Side-chain replacements in a minibinder directed at a bleomycin resistance protein

The target is a bleomycin resistance protein from Pseudomonadota, or possibly one domain of it, with the sequence: MSTTEQATATVESASFDSAIPILRMFDERKAREFYLDFLGFSVEFEHRFEADLPLYLGISRNGLHLHLSEHHGDACPGAAVFIPTRNIEQLRDELIGKQYGYARPDIVQQGWGKVLEVCDPFGNRIRFCES

The starting design is a helical minibinder of 94 residues: GISAEEFLRRLREPLRRSAPWLRLKYGIDPDTDEPLARVLDRVADLFDAGLGEEEFRRRTEREFERFRRRHLSDATMAREMPIVALRIHRRYSN

Predicted structure:
């Protein structure tokens, strides 16, 4: 008889799914251009009580989920997000091919992996990293 | 003019469209949350009372702030829903 089986049968500890970062945005057009057109995210849901009130977007791409908020208090500008990534060279080539923005995306080799960092129009830094 | 029932339907509509956000932000189901239903009913009563725009605005803001204070973690919905209610009042009150 296993004591491990008895212990696991009595208590189930909390479990968690992936975190969903909430990032500050200040302009719907620029947010859609950067996150949808450039980074290739799709909208999962959208919240706005009226057309001229603050927007909240739930977006995703290939299992990565982010929220973008114009609501005061949901997030501060200048956040950084670290995103473990596979096939980061393919991502770099995709982004370069879109010719978006003023800075050319580049992979920088670090001790912990290959890093591709992009900065959104609001000062948030999105750091993709492949170990 | 519209009836209090039609006012209430119009006030609920944006809440129903935002159901994913309401669940995420506040844990509220817009169709079943009893405290929310009570505040919406009270605002519909204010509309039905035929108040002028400024008095309607003040009383509606007070209702949503009371709801916020008791039930919500932040001010976003309580700030914005009175704007929705006031726009319905401006368009449809006599």
């Amino acid at each position: 008889m296993s004591t491990t089986e008895q212990a696991t049968a009595t208590v189930e500890s909390a479990s968690f799914d992936s975190a969903i970062p909430i990032l500050r945005m200040f302009d719907e057009r620029k947010a859609r251009e950067f996150y949808l057109d450039f980074l290739g995210f799709s909208v999962e849901f959208e919240h706005r009580f009226e057309a001229d009130l603050p927007l909240y977007l739930g977006i995703s791409r290939n299992g990565l989920h982010l929220h973008l908020s114009e609501h005061h208090g949901d997030a501060c500008p200048g956040a950084a997000v670290f995103i473990p990534t596979r096939n980061i060279e393919q991502l770099r080539d995709e982004l370069i091919g879109k010719q978006y923005g003023y800075a050319r995306p580049d992979i920088v080799q670090q001790g912990w992996g290959k890093v591709l960092e992009v900065c959104d129009p609001f000062g948030n830094r999105i750091r993709f990293c492949e170990s | 003019g519209i009836s209090a029932e039609e006012f209430l339907r119009r006030l609920r509509e944006p809440l129903r469209r935002s159901a994913p956000w309401l669940r995420l932000k506040y844990g509220i189901d817009p169709d079943t949350d009893e405290p929310l239903a009570r505040v919406l009913d009270r605002v519909a009563d204010l509309f039905d009372a035929g108040l002028g725009e400024e008095e309607f605005r003040r009383r509606t803001e007070r209702e949503f702030e009371r709801f916020r204070r008791r039930h919500l973690s932040d001010a976003t919905m309580a700030r914005e829903m009175p704007i929705v209610a006031l726009r319905i009042h401006r368009r449809y009150s006599n």

The site on the target combines strand residues (F45, E46, H47, Y56 and H67) with loop residues (R48, F49, E50, D52, L53, P54 and H71 to D74), and so offers aromatic rings alongside acidic groups. The binder meets it with its first and fourth helices. None of these binders has been made or assayed, and all structures and outcomes are computed. Each variant is built on, and compared with, the best design up to that point, called the current lead.

The first variant is W21Y, in the first helix, where the tryptophan lies against target H47, F49, Y56 and H71. Predicted affinity falls. The tyrosine keeps H47 and Y56 but loses F49 and H71, and binder M77 also parts from F49. A single ring seems unable to span the surface covered by the larger indole.

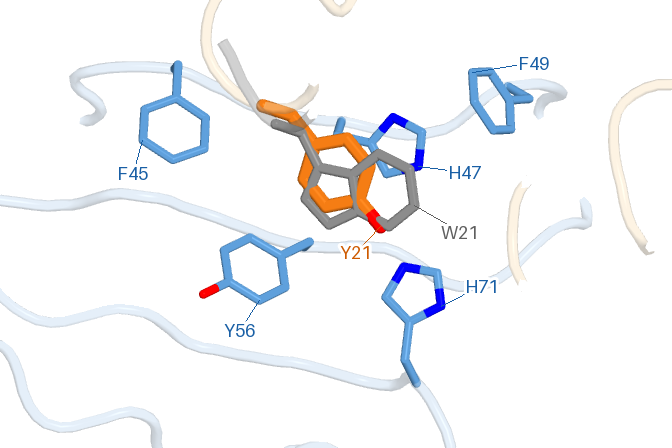
W21Y near target H47, F49, Y56 and H71, with the old side chain in gray, the new one in orange and target residues in blue. These views use one predicted model apiece and draw its polar contacts as dashes; the text follows the consensus of the predictions, so the two can differ.

In P20V/A75G, the proline of the first helix rests on target F45, while the alanine of the fourth has no persistent contact with the target. The modelled interface improves, and this variant becomes the current lead. V20 still meets F45, and G75 stays clear of the target. Valine may preserve the nonpolar contact while restoring a backbone NH to the helix, although the effects of the two replacements cannot be separated.

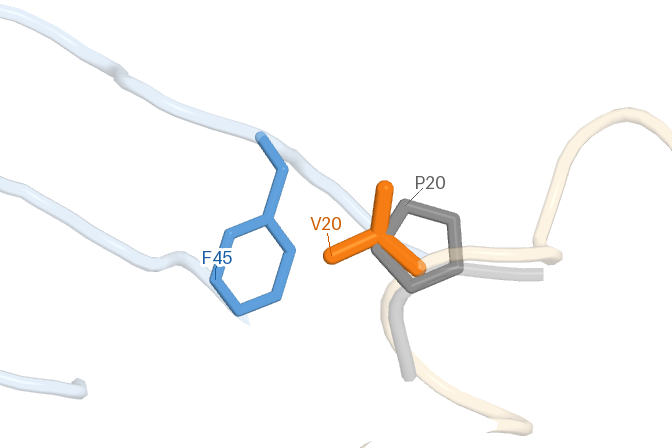
P20V beside target F45.

R17P replaces a first-helix arginine that hydrogen-bonds to the backbone of target F49. It scores below the current lead. The proline only grazes target E46, and the hydrogen bond is gone. That loss probably matters, and proline may also strain the helix.

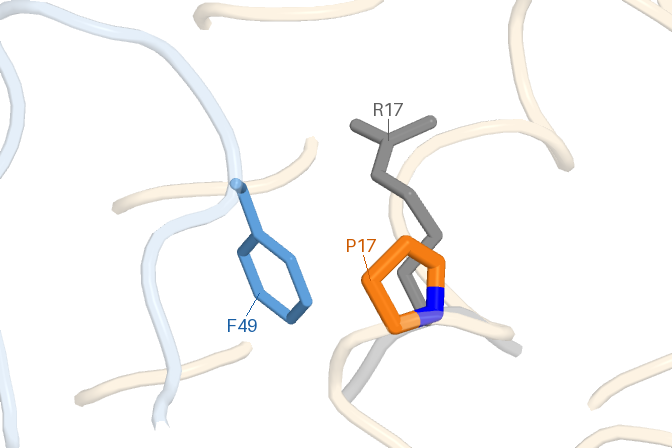
R17P beside target F49.

L24E/R87F alters both binding helices. In the current lead, L24 contacts target F45, and R87 forms salt bridges with target E50 and D52. The pair is predicted to be severely damaging, and the binder can no longer be placed with confidence. A charge on a nonpolar patch and the removal of a charge pairing are both plausible causes.

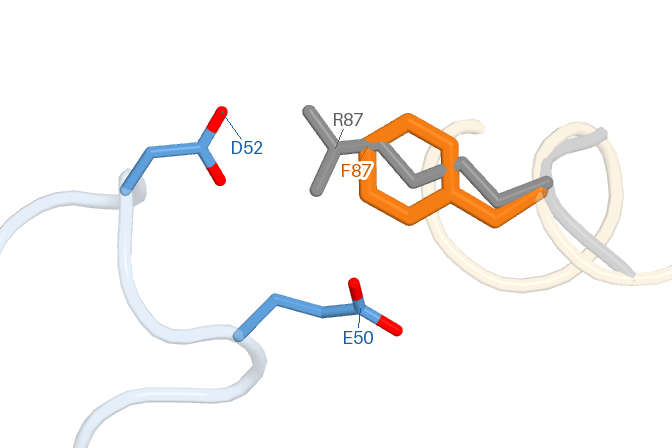
R87F with target E50 and D52, the variant superposed on the lead's pose.

W21R/R87S changes the tryptophan that lies across target H47, F49, Y56 and H71, together with the arginine paired with target E50 and D52. Predicted affinity is far lower, and no reliable binding mode emerges. Arginine is probably a poor stand-in for the broad indole, and serine cannot form salt bridges, but the share of each is unknown.

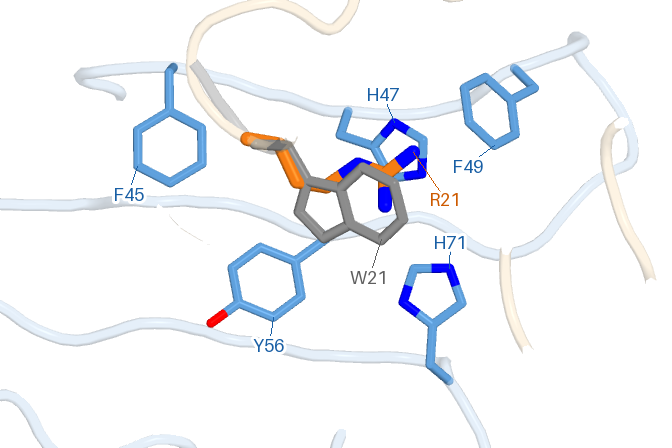
W21R among target H47, F49, Y56 and H71, the variant superposed on the lead's pose.

R17M places a long, uncharged side chain at the position that bonds to the backbone of target F49. The modelled interface deteriorates. Like proline, methionine merely brushes target E46, and binder W21 also loses touch with target H71. Since methionine suits a helix well, the missing hydrogen bond is the simplest explanation common to both replacements.

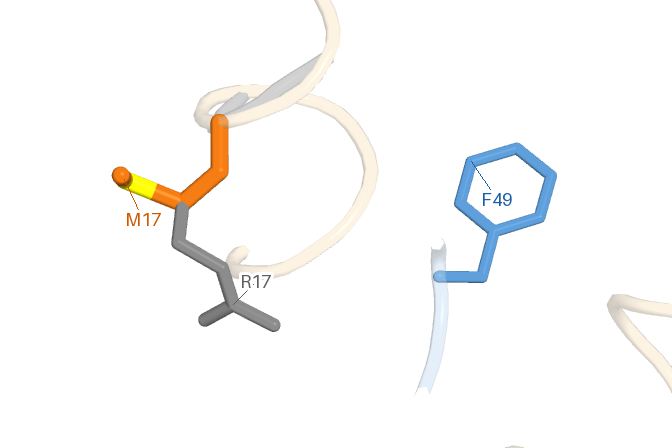
R17M beside target F49.

P14E concerns a first-helix proline that sits against the ring of target F49. Predicted affinity falls steeply, leaving the position of the binder uncertain. Glutamate presumably makes a poor partner for the ring, and it could also be repelled by the neighbouring target E50.

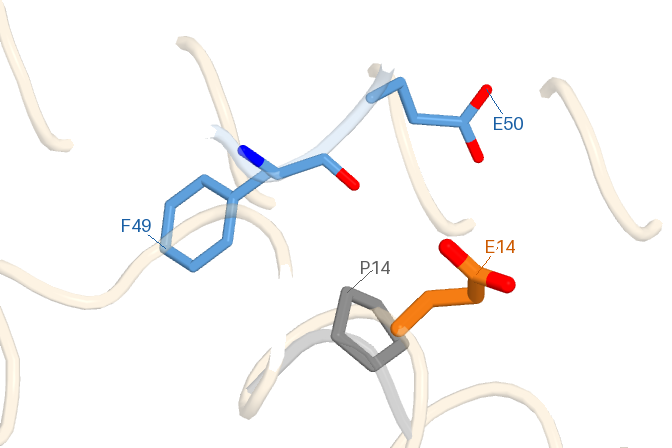
P14E with target F49 and E50, the variant superposed on the lead's pose.

In S18F, the residue exchanged is a first-helix serine that both touches target H47 and hydrogen-bonds to it. The variant scores far below the current lead and yields no dependable complex. Phenylalanine lacks the hydroxyl and is probably too bulky for so close an approach.

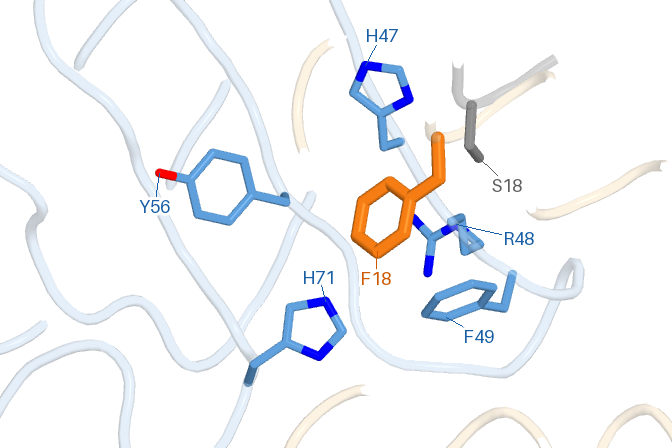
S18F among target H47, R48, F49, Y56 and H71.

T76Y lies near the start of the fourth helix, where the threonine contacts target H71. The replacement is predicted to be advantageous and is carried forward. The tyrosine retains H71, reaches target D74, and hydrogen-bonds to the backbone of target G73 and D74. Its length and terminal hydroxyl appear to engage a stretch of loop beyond the reach of threonine.

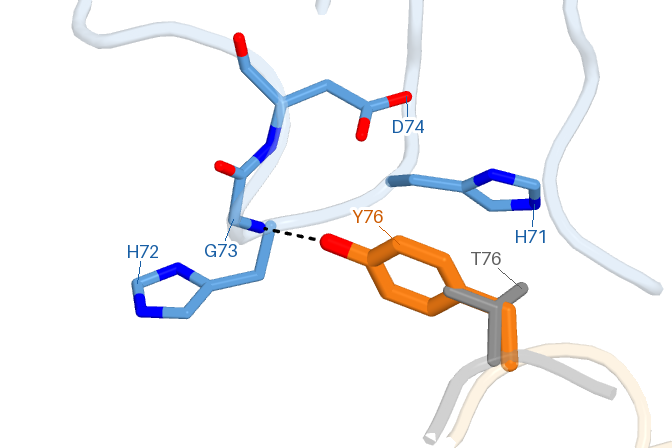
T76Y beside the target loop from H71 to D74.

L15M/S18H changes two residues of the first helix, the leucine resting on target F49 and the serine bonded to target H47. The modelled interface deteriorates sharply, with no trustworthy placement of the binder. Histidine may crowd position 18 as phenylalanine seems to, though a contribution from the methionine cannot be excluded.

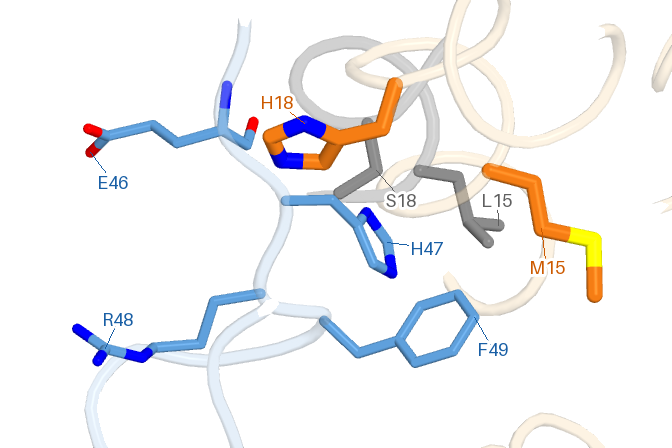
S18H and L15M with target E46, H47, R48 and F49.

R79E/H89F involves two fourth-helix residues, neither in sustained contact with the target. Predicted affinity rises, and the variant takes over as the current lead. The new side chains make no lasting target contact either, and binder Y76 actually loses its contacts with target D74 while keeping H71 and G73. The contacts do not explain the gain, which may arise within the binder and cannot be assigned to either replacement.

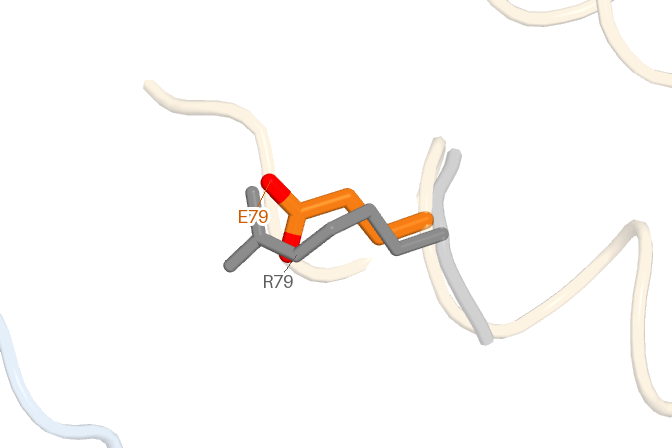
R79E, with no target residue near enough to be drawn.

L15E/Y76F replaces the leucine on target F49 and the tyrosine that touches target H71 and bonds to the G73 backbone. It scores far below the current lead, and the binding mode is unresolved. The pair sets a charge beside an aromatic ring and deletes a bonding hydroxyl; either could contribute, so the value of the hydroxyl alone remains open.

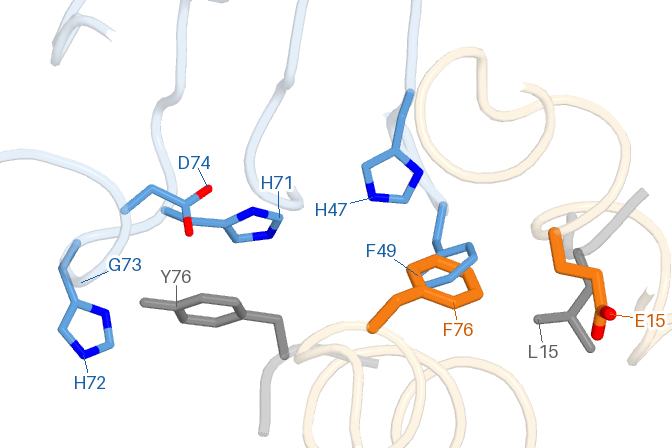
Y76F and L15E with target H47, F49 and H71 to D74, the variant superposed on the lead's pose.

W21D/M77L acts on two residues that share target F49, the tryptophan also covering H47, Y56 and H71. Predicted affinity drops heavily, and the complex cannot be modelled reliably. A short, charged aspartate is unlikely to fill the place of an indole, so this result says little about whether leucine would serve at position 77.

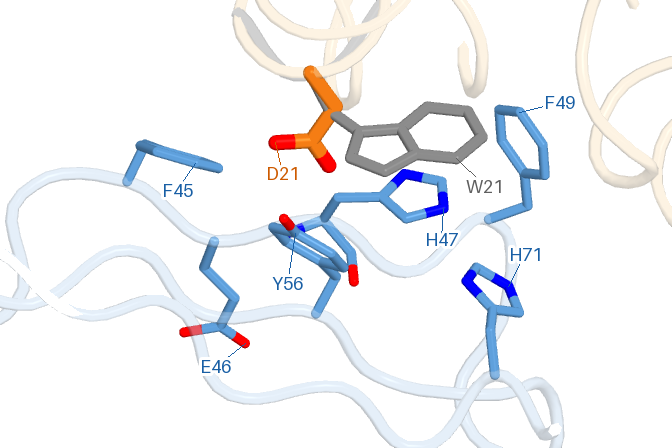
W21D among target H47, F49, Y56 and H71, the variant superposed on the lead's pose.

W21Q puts a neutral amide at the position facing target H47, F49, Y56 and H71, with no accompanying change. It is predicted to be highly damaging, and the binder finds no well-defined position. Glutamine can donate a hydrogen bond, as tryptophan can, which suggests that the large ring surface is what this site requires.

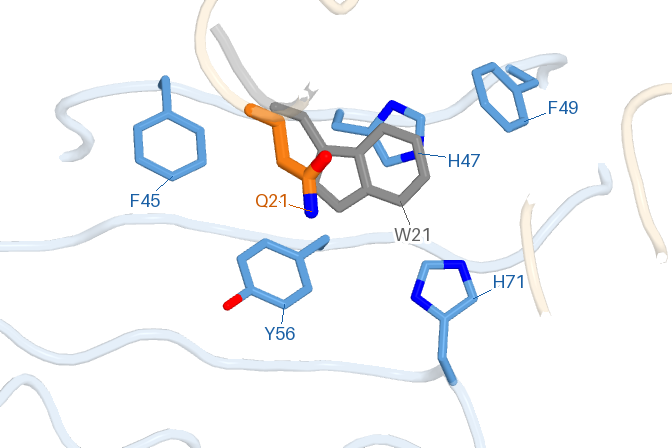
W21Q among target H47, F49, Y56 and H71.

Y76D exchanges the tyrosine that contacts target H71 and the G73 backbone for an acidic residue. Predicted affinity is much lower. The aspartate still touches H71 and even hydrogen-bonds to it, but it loses G73 and sits close to the like charge of target D74. Repulsion and shorter reach probably outweigh the new bond.

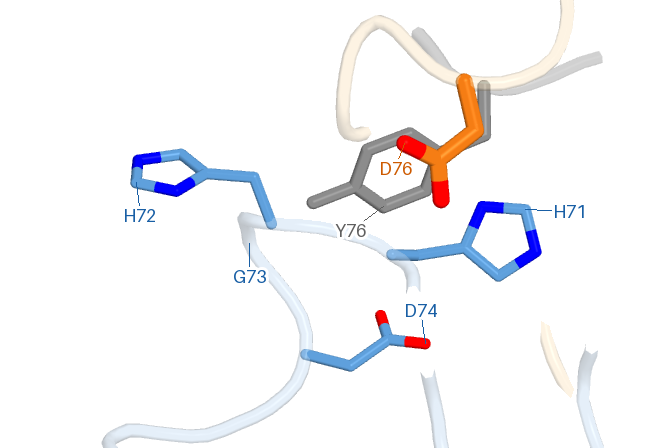
Y76D beside the target loop from H71 to D74.

A37N/Y76T changes a second-helix alanine with no regular target contact and returns the tyrosine on target H71 and G73 to the original threonine. The variant scores below the current lead. N37 stays off the target, and T76 keeps only H71. The lost bond to G73 is the likely cause, in agreement with T76Y, although the asparagine may play a part.

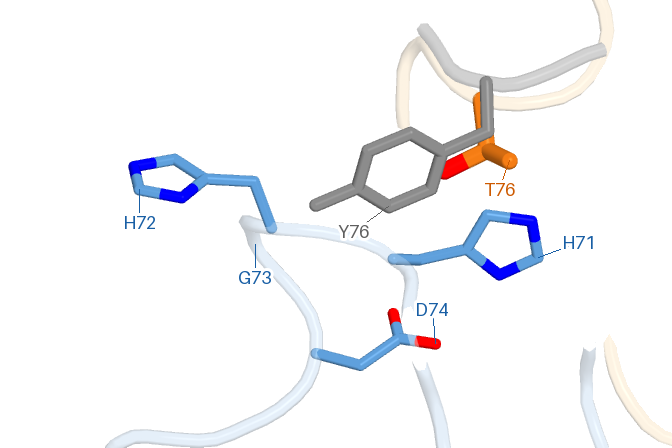
Y76T beside the target loop from H71 to D74.

W21F substitutes a purely hydrocarbon ring for the indole that meets target H47, F49, Y56 and H71. The modelled interface deteriorates markedly. The phenylalanine contacts target F45, H47 and Y56 but leaves F49 and H71, and binder M77 again loses F49. As with tyrosine, the smaller ring appears to hold the strands while releasing the loops, so aromatic character alone seems insufficient.

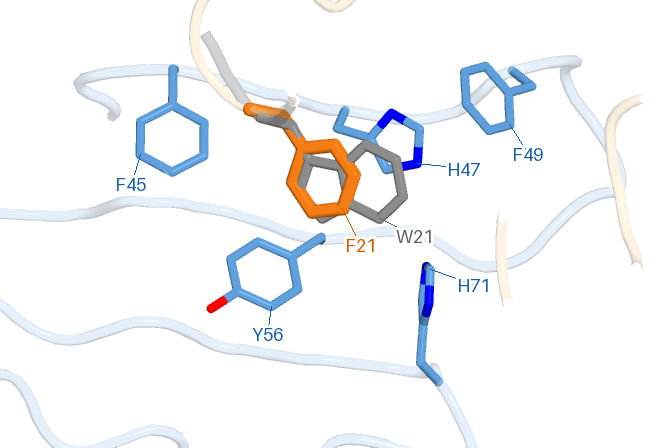
W21F among target F45, H47, F49, Y56 and H71.

E80I replaces a fourth-helix glutamate that lies along target F49 and L53 and, in the current lead, hydrogen-bonds to target H71. Predicted affinity falls a long way, and the docking becomes uncertain. Isoleucine might seem suited to those nonpolar neighbours, but it cannot make the hydrogen bond, and its branched shape may fit poorly.

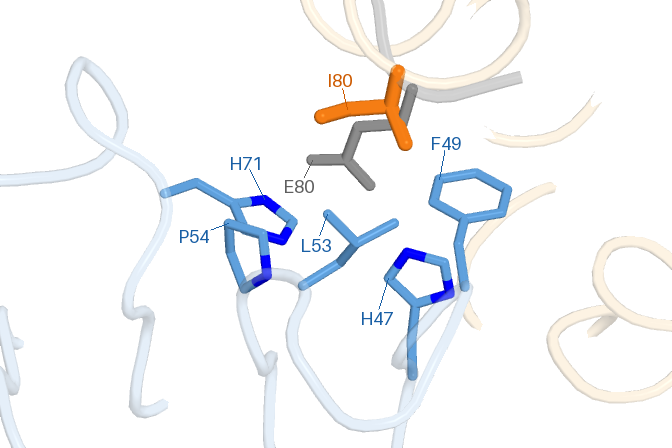
E80I among target H47, F49, L53, P54 and H71.

E80V puts a smaller branched residue in place of the same glutamate, which adjoins target F49, L53 and H71. This variant scores well below the current lead, by a large margin. The valine contacts target F49 and P54, while binder Y76 gains F49 and binder I83 gains L53. The added nonpolar packing apparently fails to make up for the bond to H71 and the unbranched reach that both replacements remove.

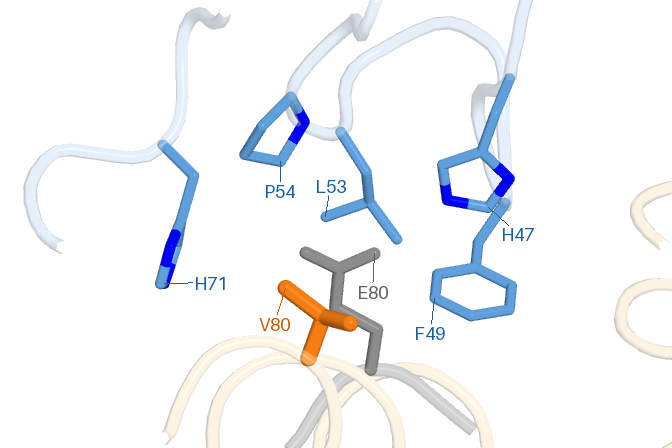
E80V among target H47, F49, L53, P54 and H71.

The best design overall carries P20V/A75G/T76Y/R79E/H89F. It scores far above the starting design, and its interface is modelled with confidence. Its sequence is: GISAEEFLRRLREPLRRSAVWLRLKYGIDPDTDEPLARVLDRVADLFDAGLGEEEFRRRTEREFERFRRRHLSDGYMAEEMPIVALRIFRRYSN

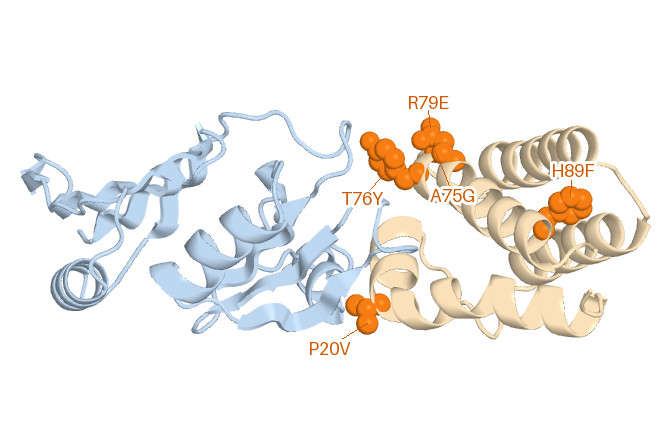
The final complex, with the target in pale blue, the binder in pale orange and the side chains that differ from the start as orange spheres.

Taken together, the predictions favor a binder that surrounds target F49 and bridges the adjacent strands and loops. Tryptophan at binder position 21 is central, and neither smaller rings nor polar residues match it. P14, L15, M77 and M81 supply further nonpolar contact with F49, while V20 and L24 cover target F45, although of these only P14 is tested alone. Around this core, the predictions favor polar groups with the appropriate reach: arginine at 17 for the F49 backbone, a small serine at 18 for H47, tyrosine at 76 for H71 and the G73 backbone, and glutamate at 80 for H71. Arginine at 87 complements target E50 and D52, though the evidence for it comes only from paired replacements.

The changes to avoid are bulk at position 18, branched nonpolar residues at 80, and acidic residues at 14 or at 76, near target D74. Acids at 15 and 24 are also suspect, with less certainty. Positions away from the interface deserve attention too, since R79E/H89F raises predicted affinity without adding any contact with the target.